# Reading a minibinder interface on the protease Prp

Let us begin with the surface our binder covers: one face of a helix, the strand that runs beside it, and the loops nearby. Small and nonpolar residues line the middle of this patch, and charged ones lie around its rim. It belongs to our target, the ribosomal processing cysteine protease Prp from Erysipelotrichaceae.

Here is the target sequence: MIHIAVNESNHRIVDLEIKGHAGSDVYGHDLVCAVVSGIGTGLCNALDELCGVKDIVVEEGHISIHIQHPSERTELILRTGLIQLQTAMEANRKFIIIKISEV

And here is the starting design, a minibinder of 77 residues: SNEEESAAIDAAIADIKRQVEDIKKNGAKSMRQALIPIFKVDLALTLGDPSDEQREELRSLMEQLPELLREYNKANQ

Modelled complex:
């Protein structure tokens, strides 16, 4: 199961975290993990290159993004990434959980 | 085949090792340079069907890579 946690403040994303479980032999799980990893890694590169976001941790099965100074640009990029993750979840509901919280 | 798949994973491991050594020697010049090897390890582990030995090498690389990213981020704050 892939767990995605999003924190919002004042209508902007301030945290996005992706945690994957070590795979089972369930058919399609590895493919979904690869899709989410590609979206998550691409999101990190976009935030760095377009906004200079450096508060990013990437480890095995774990991506964590913190936005210290939310802006229109960071919100657009992060919301785009979230829409991509929601797209993956809607295609593969058994493997992805997304929780959005106000902080 | 298994031999072709195993050779492809060995080639990927060798490529990732070269990228890690370049970053260690010269420092990462971008976040992308540090992130691409992480993504390559992730793909090899999730899609590649590595042997136990290949999996151990990939995990050893994954133990090193997050620190290289953290060093880049600190240097470029």
């Amino acid at each position: 199961m892939i767990h995605i946690a999003v924190n919002e403040s004042n209508h902007r994303i301030v945290d996005l975290e992706i945690k994957g479980h070590a795979g089972s032999d369930v058919y399609g799980h590895d493919l979904v993990c690869a899709v989410v990893s590609g979206i998550g890694t691409g999101l990190c590169n976009a935030l760095d290159e377009l906004c200079g976001v450096k508060d990013i941790v990437v480890e095995e099965g774990h991506i964590s993004i913190h936005i210290q100074h939310p802006s229109e640009r960071t919100e657009l990029i992060l919301r785009t990434g979230l829409i991509q993750l929601q797209t993956a979840m809607e295609a593969n509901r058994k493997f992805i959980i997304i929780k959005i919280s106000e902080v | 085949s298994n031999e072709e798949e195993s050779a492809a994973i060995d080639a990927a491991i060798a490529d990732i090792k070269r990228q890690v050594e370049d970053i260690k020697k010269n420092g990462a010049k971008s976040m992308r340079q540090a992130l691409i090897p992480i993504f390559k390890v992730d793909l090899a582990l999730t899609l590649g069907d590595p042997s136990d030995e290949q999996r151990e090498e990939l995990r050893s690389l994954m133990e090193q890579l997050p620190e290289l990213l953290r060093e880049y981020n600190k240097a470029n704050q």

The binder's second helix lies mainly along the target helix, from Leu31 to Glu49 of Prp. Its third helix follows the target strand and the adjoining loops, from Lys54 to Glu60. Every structure and every effect on binding that we discuss is computed, and none is measured.

Each variant makes one substitution in the working design, meaning the best design so far, and is compared with it. Substitutions are always in the binder.

## 1. Leu69→Ala

We start in the third helix with Leu69→Ala, and predicted affinity is lower. The leucine rests against Val58 on the target strand, whereas alanine finds no lasting partner. Binder Met31 also loses touch with target Lys54. A methyl group is probably too short to reach the valine, so we keep the starting design.

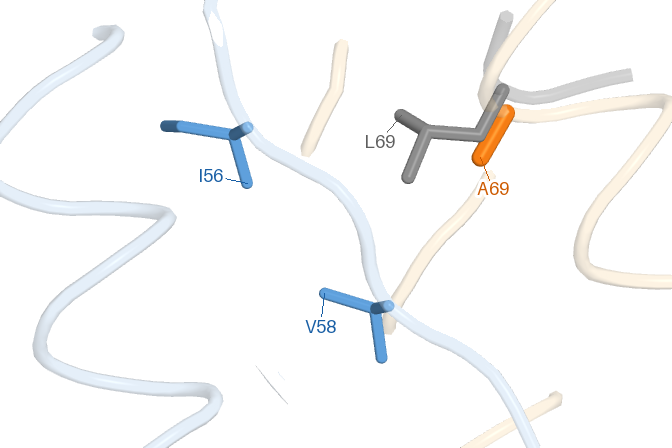
Leu69→Ala beside target Ile56 and Val58, with the old side chain in gray, the new one in orange and the target's residues in blue. The close-ups each come from a single predicted structure, whose polar contacts are dashed; a bond that most other predictions lack is treated as absent in the text.

## 2. Met31→Arg

With Met31→Arg, in the second helix, predicted affinity is much lower. Methionine lies against target Asp48, Lys54 and Ile56. The arginine variant cannot be placed reliably on the target, so we have no new contacts to interpret. One possibility is that a positive charge fits poorly beside a lysine and an isoleucine, even with an aspartate nearby. Methionine stays.

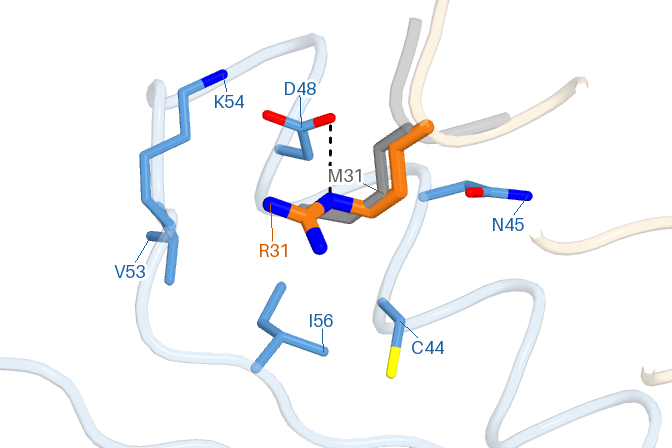
Met31→Arg among target Cys44, Asn45, Asp48, Val53, Lys54 and Ile56.

## 3. Thr46→Phe

Further along the second helix, Thr46→Phe gives higher predicted affinity. Threonine only grazes target Asp30, Cys33 and Ala34. Phenylalanine settles against them and reaches the target loop at His21, Ala22 and Gly23, while binder Asp42 fits more closely against target Ser37. A plausible reading is that this patch of mostly small residues prefers a nonpolar group to threonine's hydroxyl. Phe46 enters the working design.

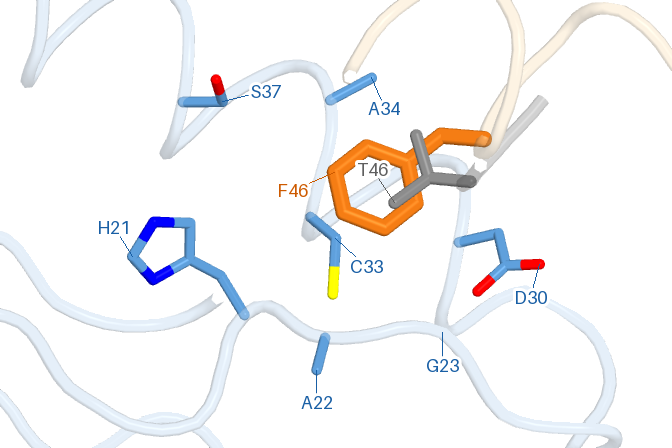
Thr46→Phe with target His21, Ala22, Gly23, Asp30, Cys33 and Ala34.

## 4. Leu69→Gly

Next comes Leu69→Gly, for which predicted affinity is far lower. With no side chain, the position gives up its contact with target Val58. Binder Met31 also parts from target Lys54, and binder Phe46 from target Gly23. Glycine tends to destabilize helices, which may add to the cost of the empty space. We retain leucine.

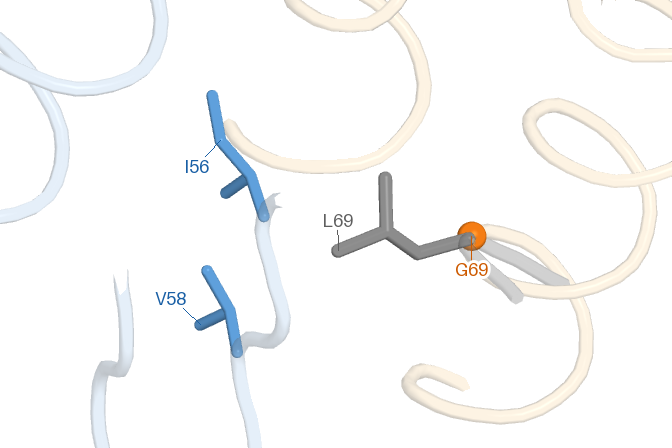
Leu69→Gly opposite target Ile56 and Val58.

## 5. Leu69→Gln

At the same position, Leu69→Gln makes predicted affinity much lower. Glutamine exchanges the contact with target Val58 for a hydrogen bond to the backbone of target Ile56. Binder Met31 gains target Cys44 but loses Lys54, and binder Phe46 loses target Gly23.

Notice that a new hydrogen bond need not be a net gain, because a polar group must shed water to make it. Alanine, glycine and glutamine all give up the nonpolar contact with the valine, which suggests that this contact is what matters. Leu69 remains.

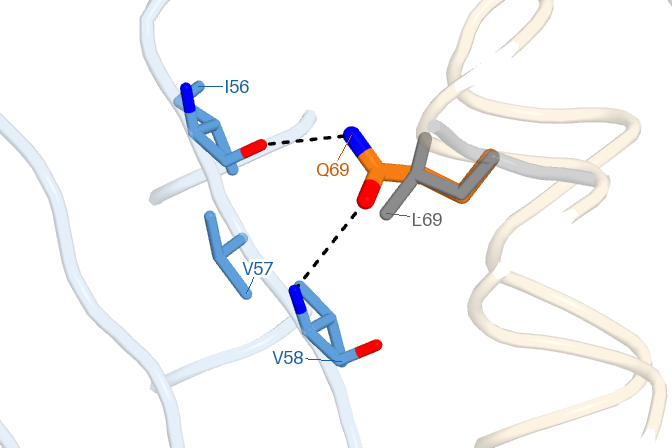
Leu69→Gln alongside target Ile56, Val57 and Val58.

## 6. Met62→Ser

Now take Met62→Ser, earlier in the third helix: predicted affinity is far lower. Methionine leans on target Glu60, which serine hardly reaches. Although glutamate is charged at its tip, its carbon stem offers a surface for packing, and serine is probably too small to cover it. The working design is unchanged.

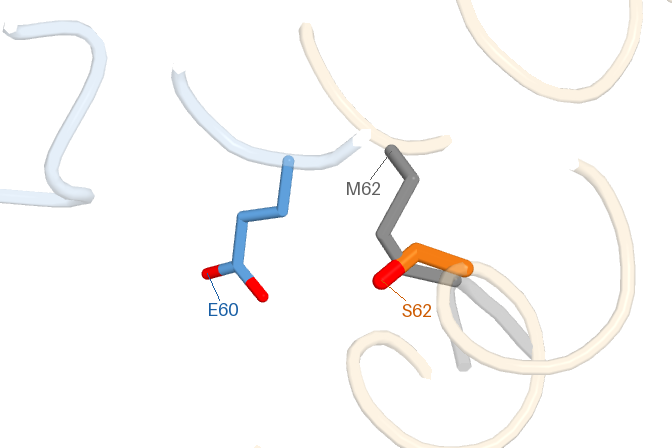
Met62→Ser next to target Glu60.

## 7. Leu35→Tyr

Back in the second helix, Leu35→Tyr sends predicted affinity much lower. Leucine spans the target's helix and strand, touching Cys44 on one and Val58 on the other. No trustworthy bound arrangement emerges for the tyrosine variant, so contacts cannot explain the result. We can suspect that the ring is a poor fit for the space, and we keep leucine.

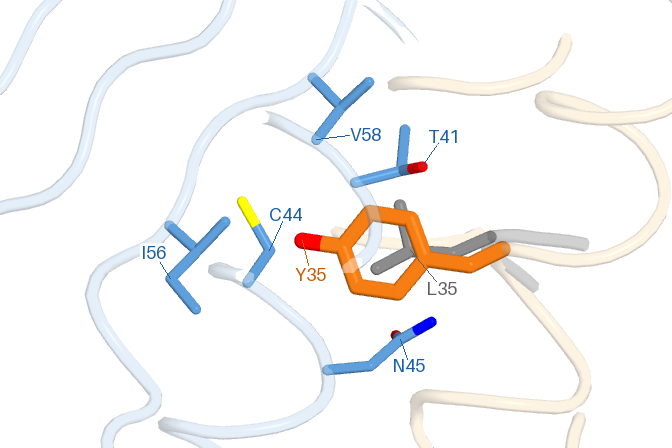
Leu35→Tyr with target Thr41, Cys44, Asn45, Ile56 and Val58.

## 8. Pro66→Ser

When we make Pro66→Ser in the third helix, predicted affinity is higher. Proline sits against target Glu59. Serine preserves that contact and adds a hydrogen bond to the backbone of target Val58. Neighbors gain packing too: binder Arg59 with target Glu60, binder Met62 with target Glu59, and binder Asn73 with target Lys54.

The new bond may anchor the helix to the strand, and removing a proline may also let the helix relax. We carry Ser66 forward with Phe46.

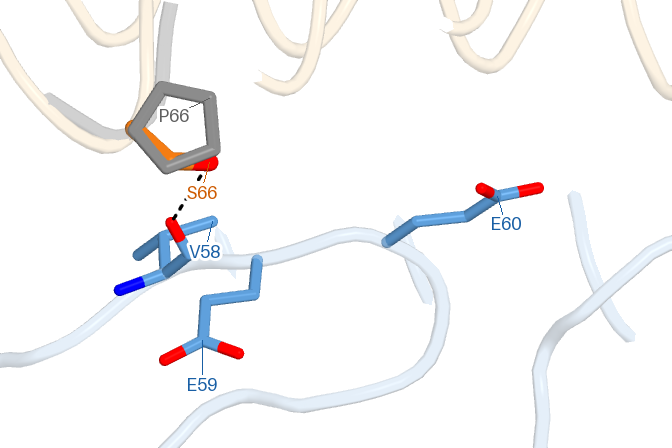
Pro66→Ser facing target Val58, Glu59 and Glu60.

## 9. Leu35→Phe

For Leu35→Phe, predicted affinity comes out far lower. In the working design, leucine touches target Cys44, Asn45 and Val58. Phenylalanine keeps them all and adds target Ile56, so the contacts alone do not explain the loss. Since this ring has no hydroxyl, the likelier problem for both phenylalanine and tyrosine is their bulk and flat shape. Leu35 is retained.

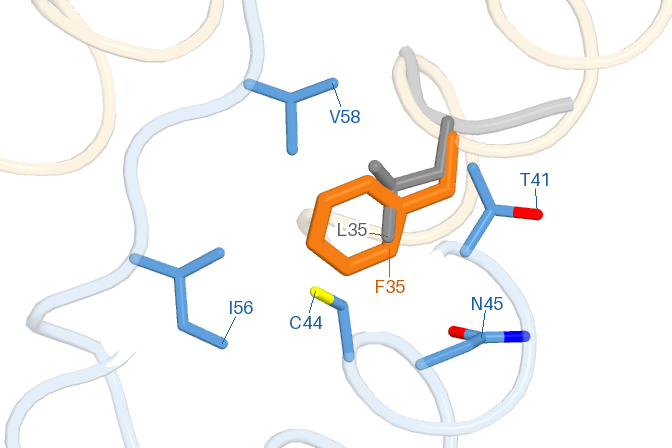
Leu35→Phe amid target Thr41, Cys44, Asn45, Ile56 and Val58.

## 10. Gln77→Glu

At the binder's C-terminus, Gln77→Glu leaves predicted affinity about the same. Glutamine brushes target Lys54 and Asp55, and glutamate brushes only the lysine. You might expect the opposite charges to help, but no salt bridge appears, perhaps because a chain end is mobile and surrounded by water. We stay with glutamine.

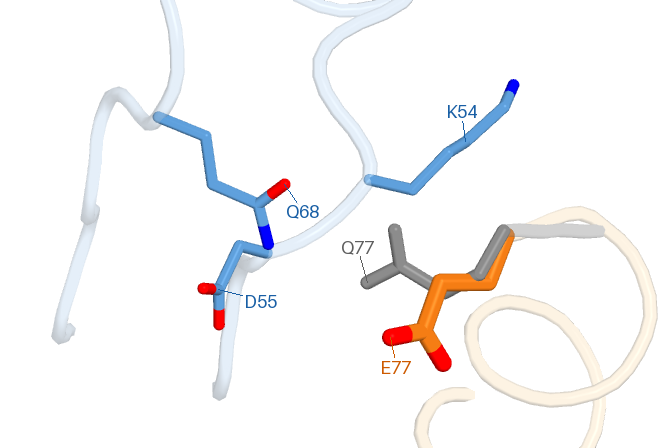
Gln77→Glu with target Lys54, Asp55 and Gln68.

## 11. Asp42→Thr

In the second helix, Asp42→Thr results in lower predicted affinity. Aspartate nestles against target Ser37 and forms a hydrogen bond with it, while threonine scarcely meets it. Binder Leu35 picks up target Thr41, but binder Arg32 loses target Asn45 and binder Met62 loses target Glu59. Threonine can form hydrogen bonds too, so it presumably lacks the reach or geometry for this one. Asp42 stays.

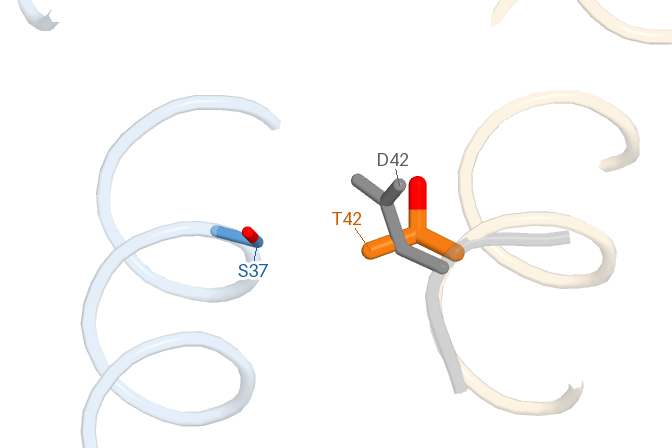
Asp42→Thr beside target Ser37.

## 12. Ser66→Gly

We turn to Ser66→Gly, and predicted affinity is lower. The hydrogen bond to the backbone of target Val58 disappears, as does the packing against target Glu59, leaving only a faint touch on the valine. Binder Leu35 also loses target Val58, and binder Met62 loses target Glu59.

Serine outperforms both proline and glycine, which supports a role for its hydrogen bond, although glycine's flexibility could carry a cost of its own. We hold on to Ser66.

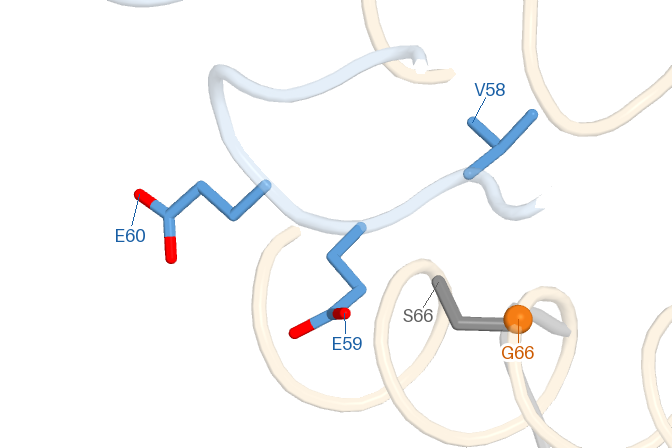
Ser66→Gly across from target Val58, Glu59 and Glu60.

## 13. Phe46→Val

With Phe46→Val, predicted affinity is essentially unchanged. In the current working design, the ring contacts target Ala22, Asp30, Cys33 and Ala34. Valine keeps all but Ala22, and binder Leu47 gains target Asp30.

Valine is nearly the shape of the original threonine, with a methyl in place of the hydroxyl. That suggests the earlier gain owes more to nonpolar contact with the target helix than to reaching the loop. As valine brings no clear advantage, Phe46 remains.

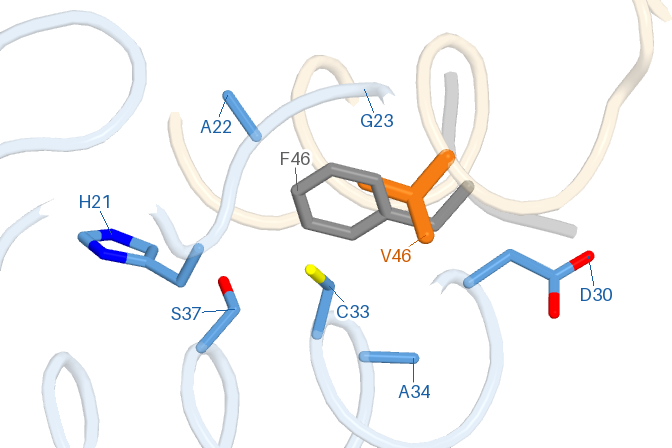
Phe46→Val with target His21, Ala22, Gly23, Asp30, Cys33 and Ala34.

## 14. Phe39→Leu

The substitution Phe39→Leu, in the second helix, makes little difference to predicted affinity. Phenylalanine covers target Ser37 and Gly38, and leucine covers only Ser37. The contact with the glycine appears dispensable, at least while a sizeable nonpolar side chain remains. The working design keeps Phe39.

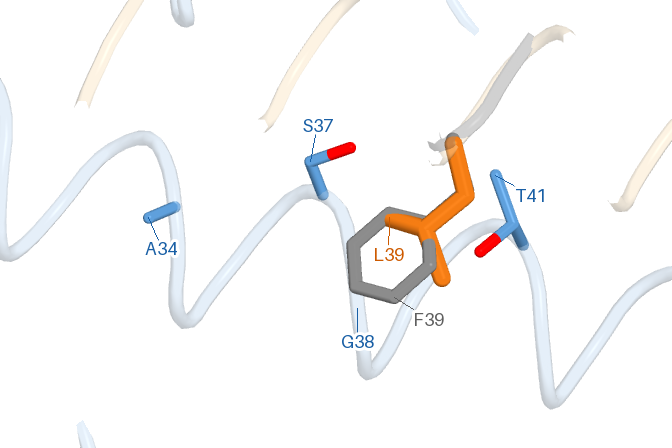
Phe39→Leu over target Ala34, Ser37, Gly38 and Thr41.

## 15. Met62→Phe

Consider Met62→Phe: here predicted affinity is higher. Methionine contacts target Glu59 and Glu60, and phenylalanine extends that coverage to target Val58. Elsewhere, binder Asn76 gains target Lys54, while binder Arg32 loses target Asn45 and binder Ser66 loses target Glu59.

Taken with the serine variant, this suggests that the position rewards a large nonpolar side chain lying along the end of the strand. Phe62 joins the working design.

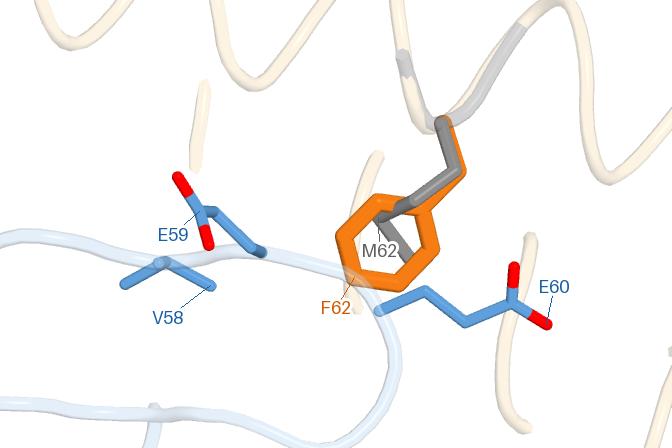
Met62→Phe alongside target Val58, Glu59 and Glu60.

## 16. Leu35→Tyr

Leu35→Tyr is now made with Ser66 and Phe62 in place, and predicted affinity is much lower. This time we can inspect the contacts. Tyrosine touches target Cys44, Asn45 and Val58, as leucine does, and adds Ile56. Binder Met31 gains a backbone hydrogen bond to target Asp48 but loses target Lys54 and Ile56. The ring may be crowding its neighbor away from the strand, in keeping with a space poorly shaped for aromatic residues. Leucine stays.

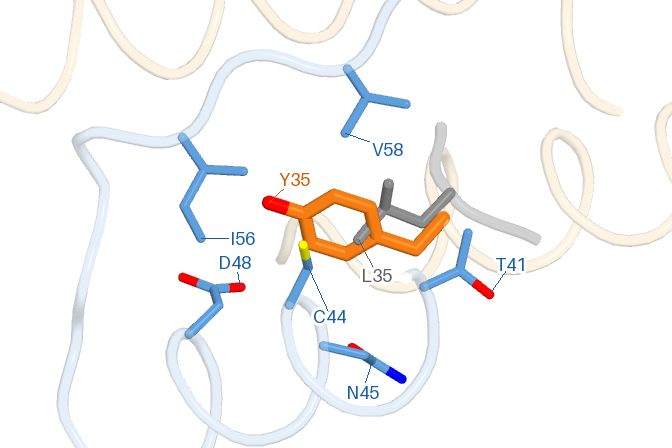
Leu35→Tyr among target Thr41, Cys44, Asn45, Asp48, Ile56 and Val58.

## The resulting design

The best design overall carries Thr46→Phe, Pro66→Ser and Met62→Phe. Its predicted affinity is much higher than that of the starting design, and its interface is modelled with confidence.

Here is its sequence: SNEEESAAIDAAIADIKRQVEDIKKNGAKSMRQALIPIFKVDLALFLGDPSDEQREELRSLFEQLSELLREYNKANQ

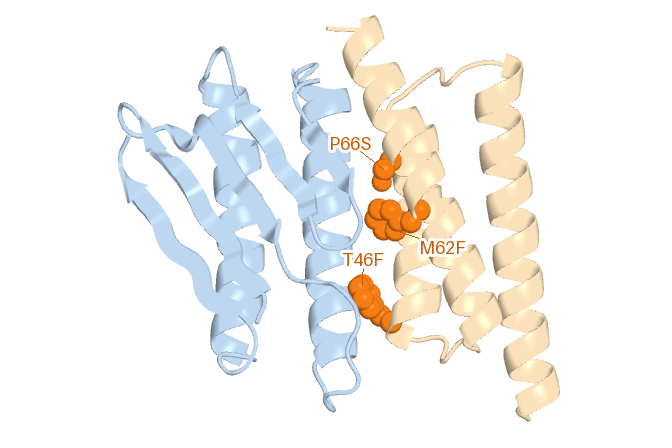
The whole final complex, with the target in pale blue, the binder in pale orange and the side chains from Thr46→Phe, Met62→Phe and Pro66→Ser as orange spheres.

## What this target wants from a binder

The predictions favor nonpolar side chains gathered around target Val58, each sized for its place: leucine at binder positions 35 and 69, and the larger phenylalanine at 62. Beside them, binder Met31 covers target Asp48, Lys54 and Ile56. At binder position 46, phenylalanine and valine serve about equally, as do phenylalanine and leucine at 39.

They also favor well-placed polar groups, with binder Asp42 bonding to target Ser37 and binder Ser66 to the backbone of target Val58. In the final model, binder Asn73 bonds to the target backbone, and binder Arg32, Arg59 and Arg70 pair with target Glu49, Glu60 and Glu59, respectively, though no variant tests these residues.

In the binder, the predictions argue against aromatic rings at 35, arginine at 31, threonine at 42, proline or glycine at 66, and small or polar replacements at 62 and 69. A negative charge at position 77 brings no evident gain. On this surface, an added contact appears to help only when the side chain also suits the shape and chemistry of its site.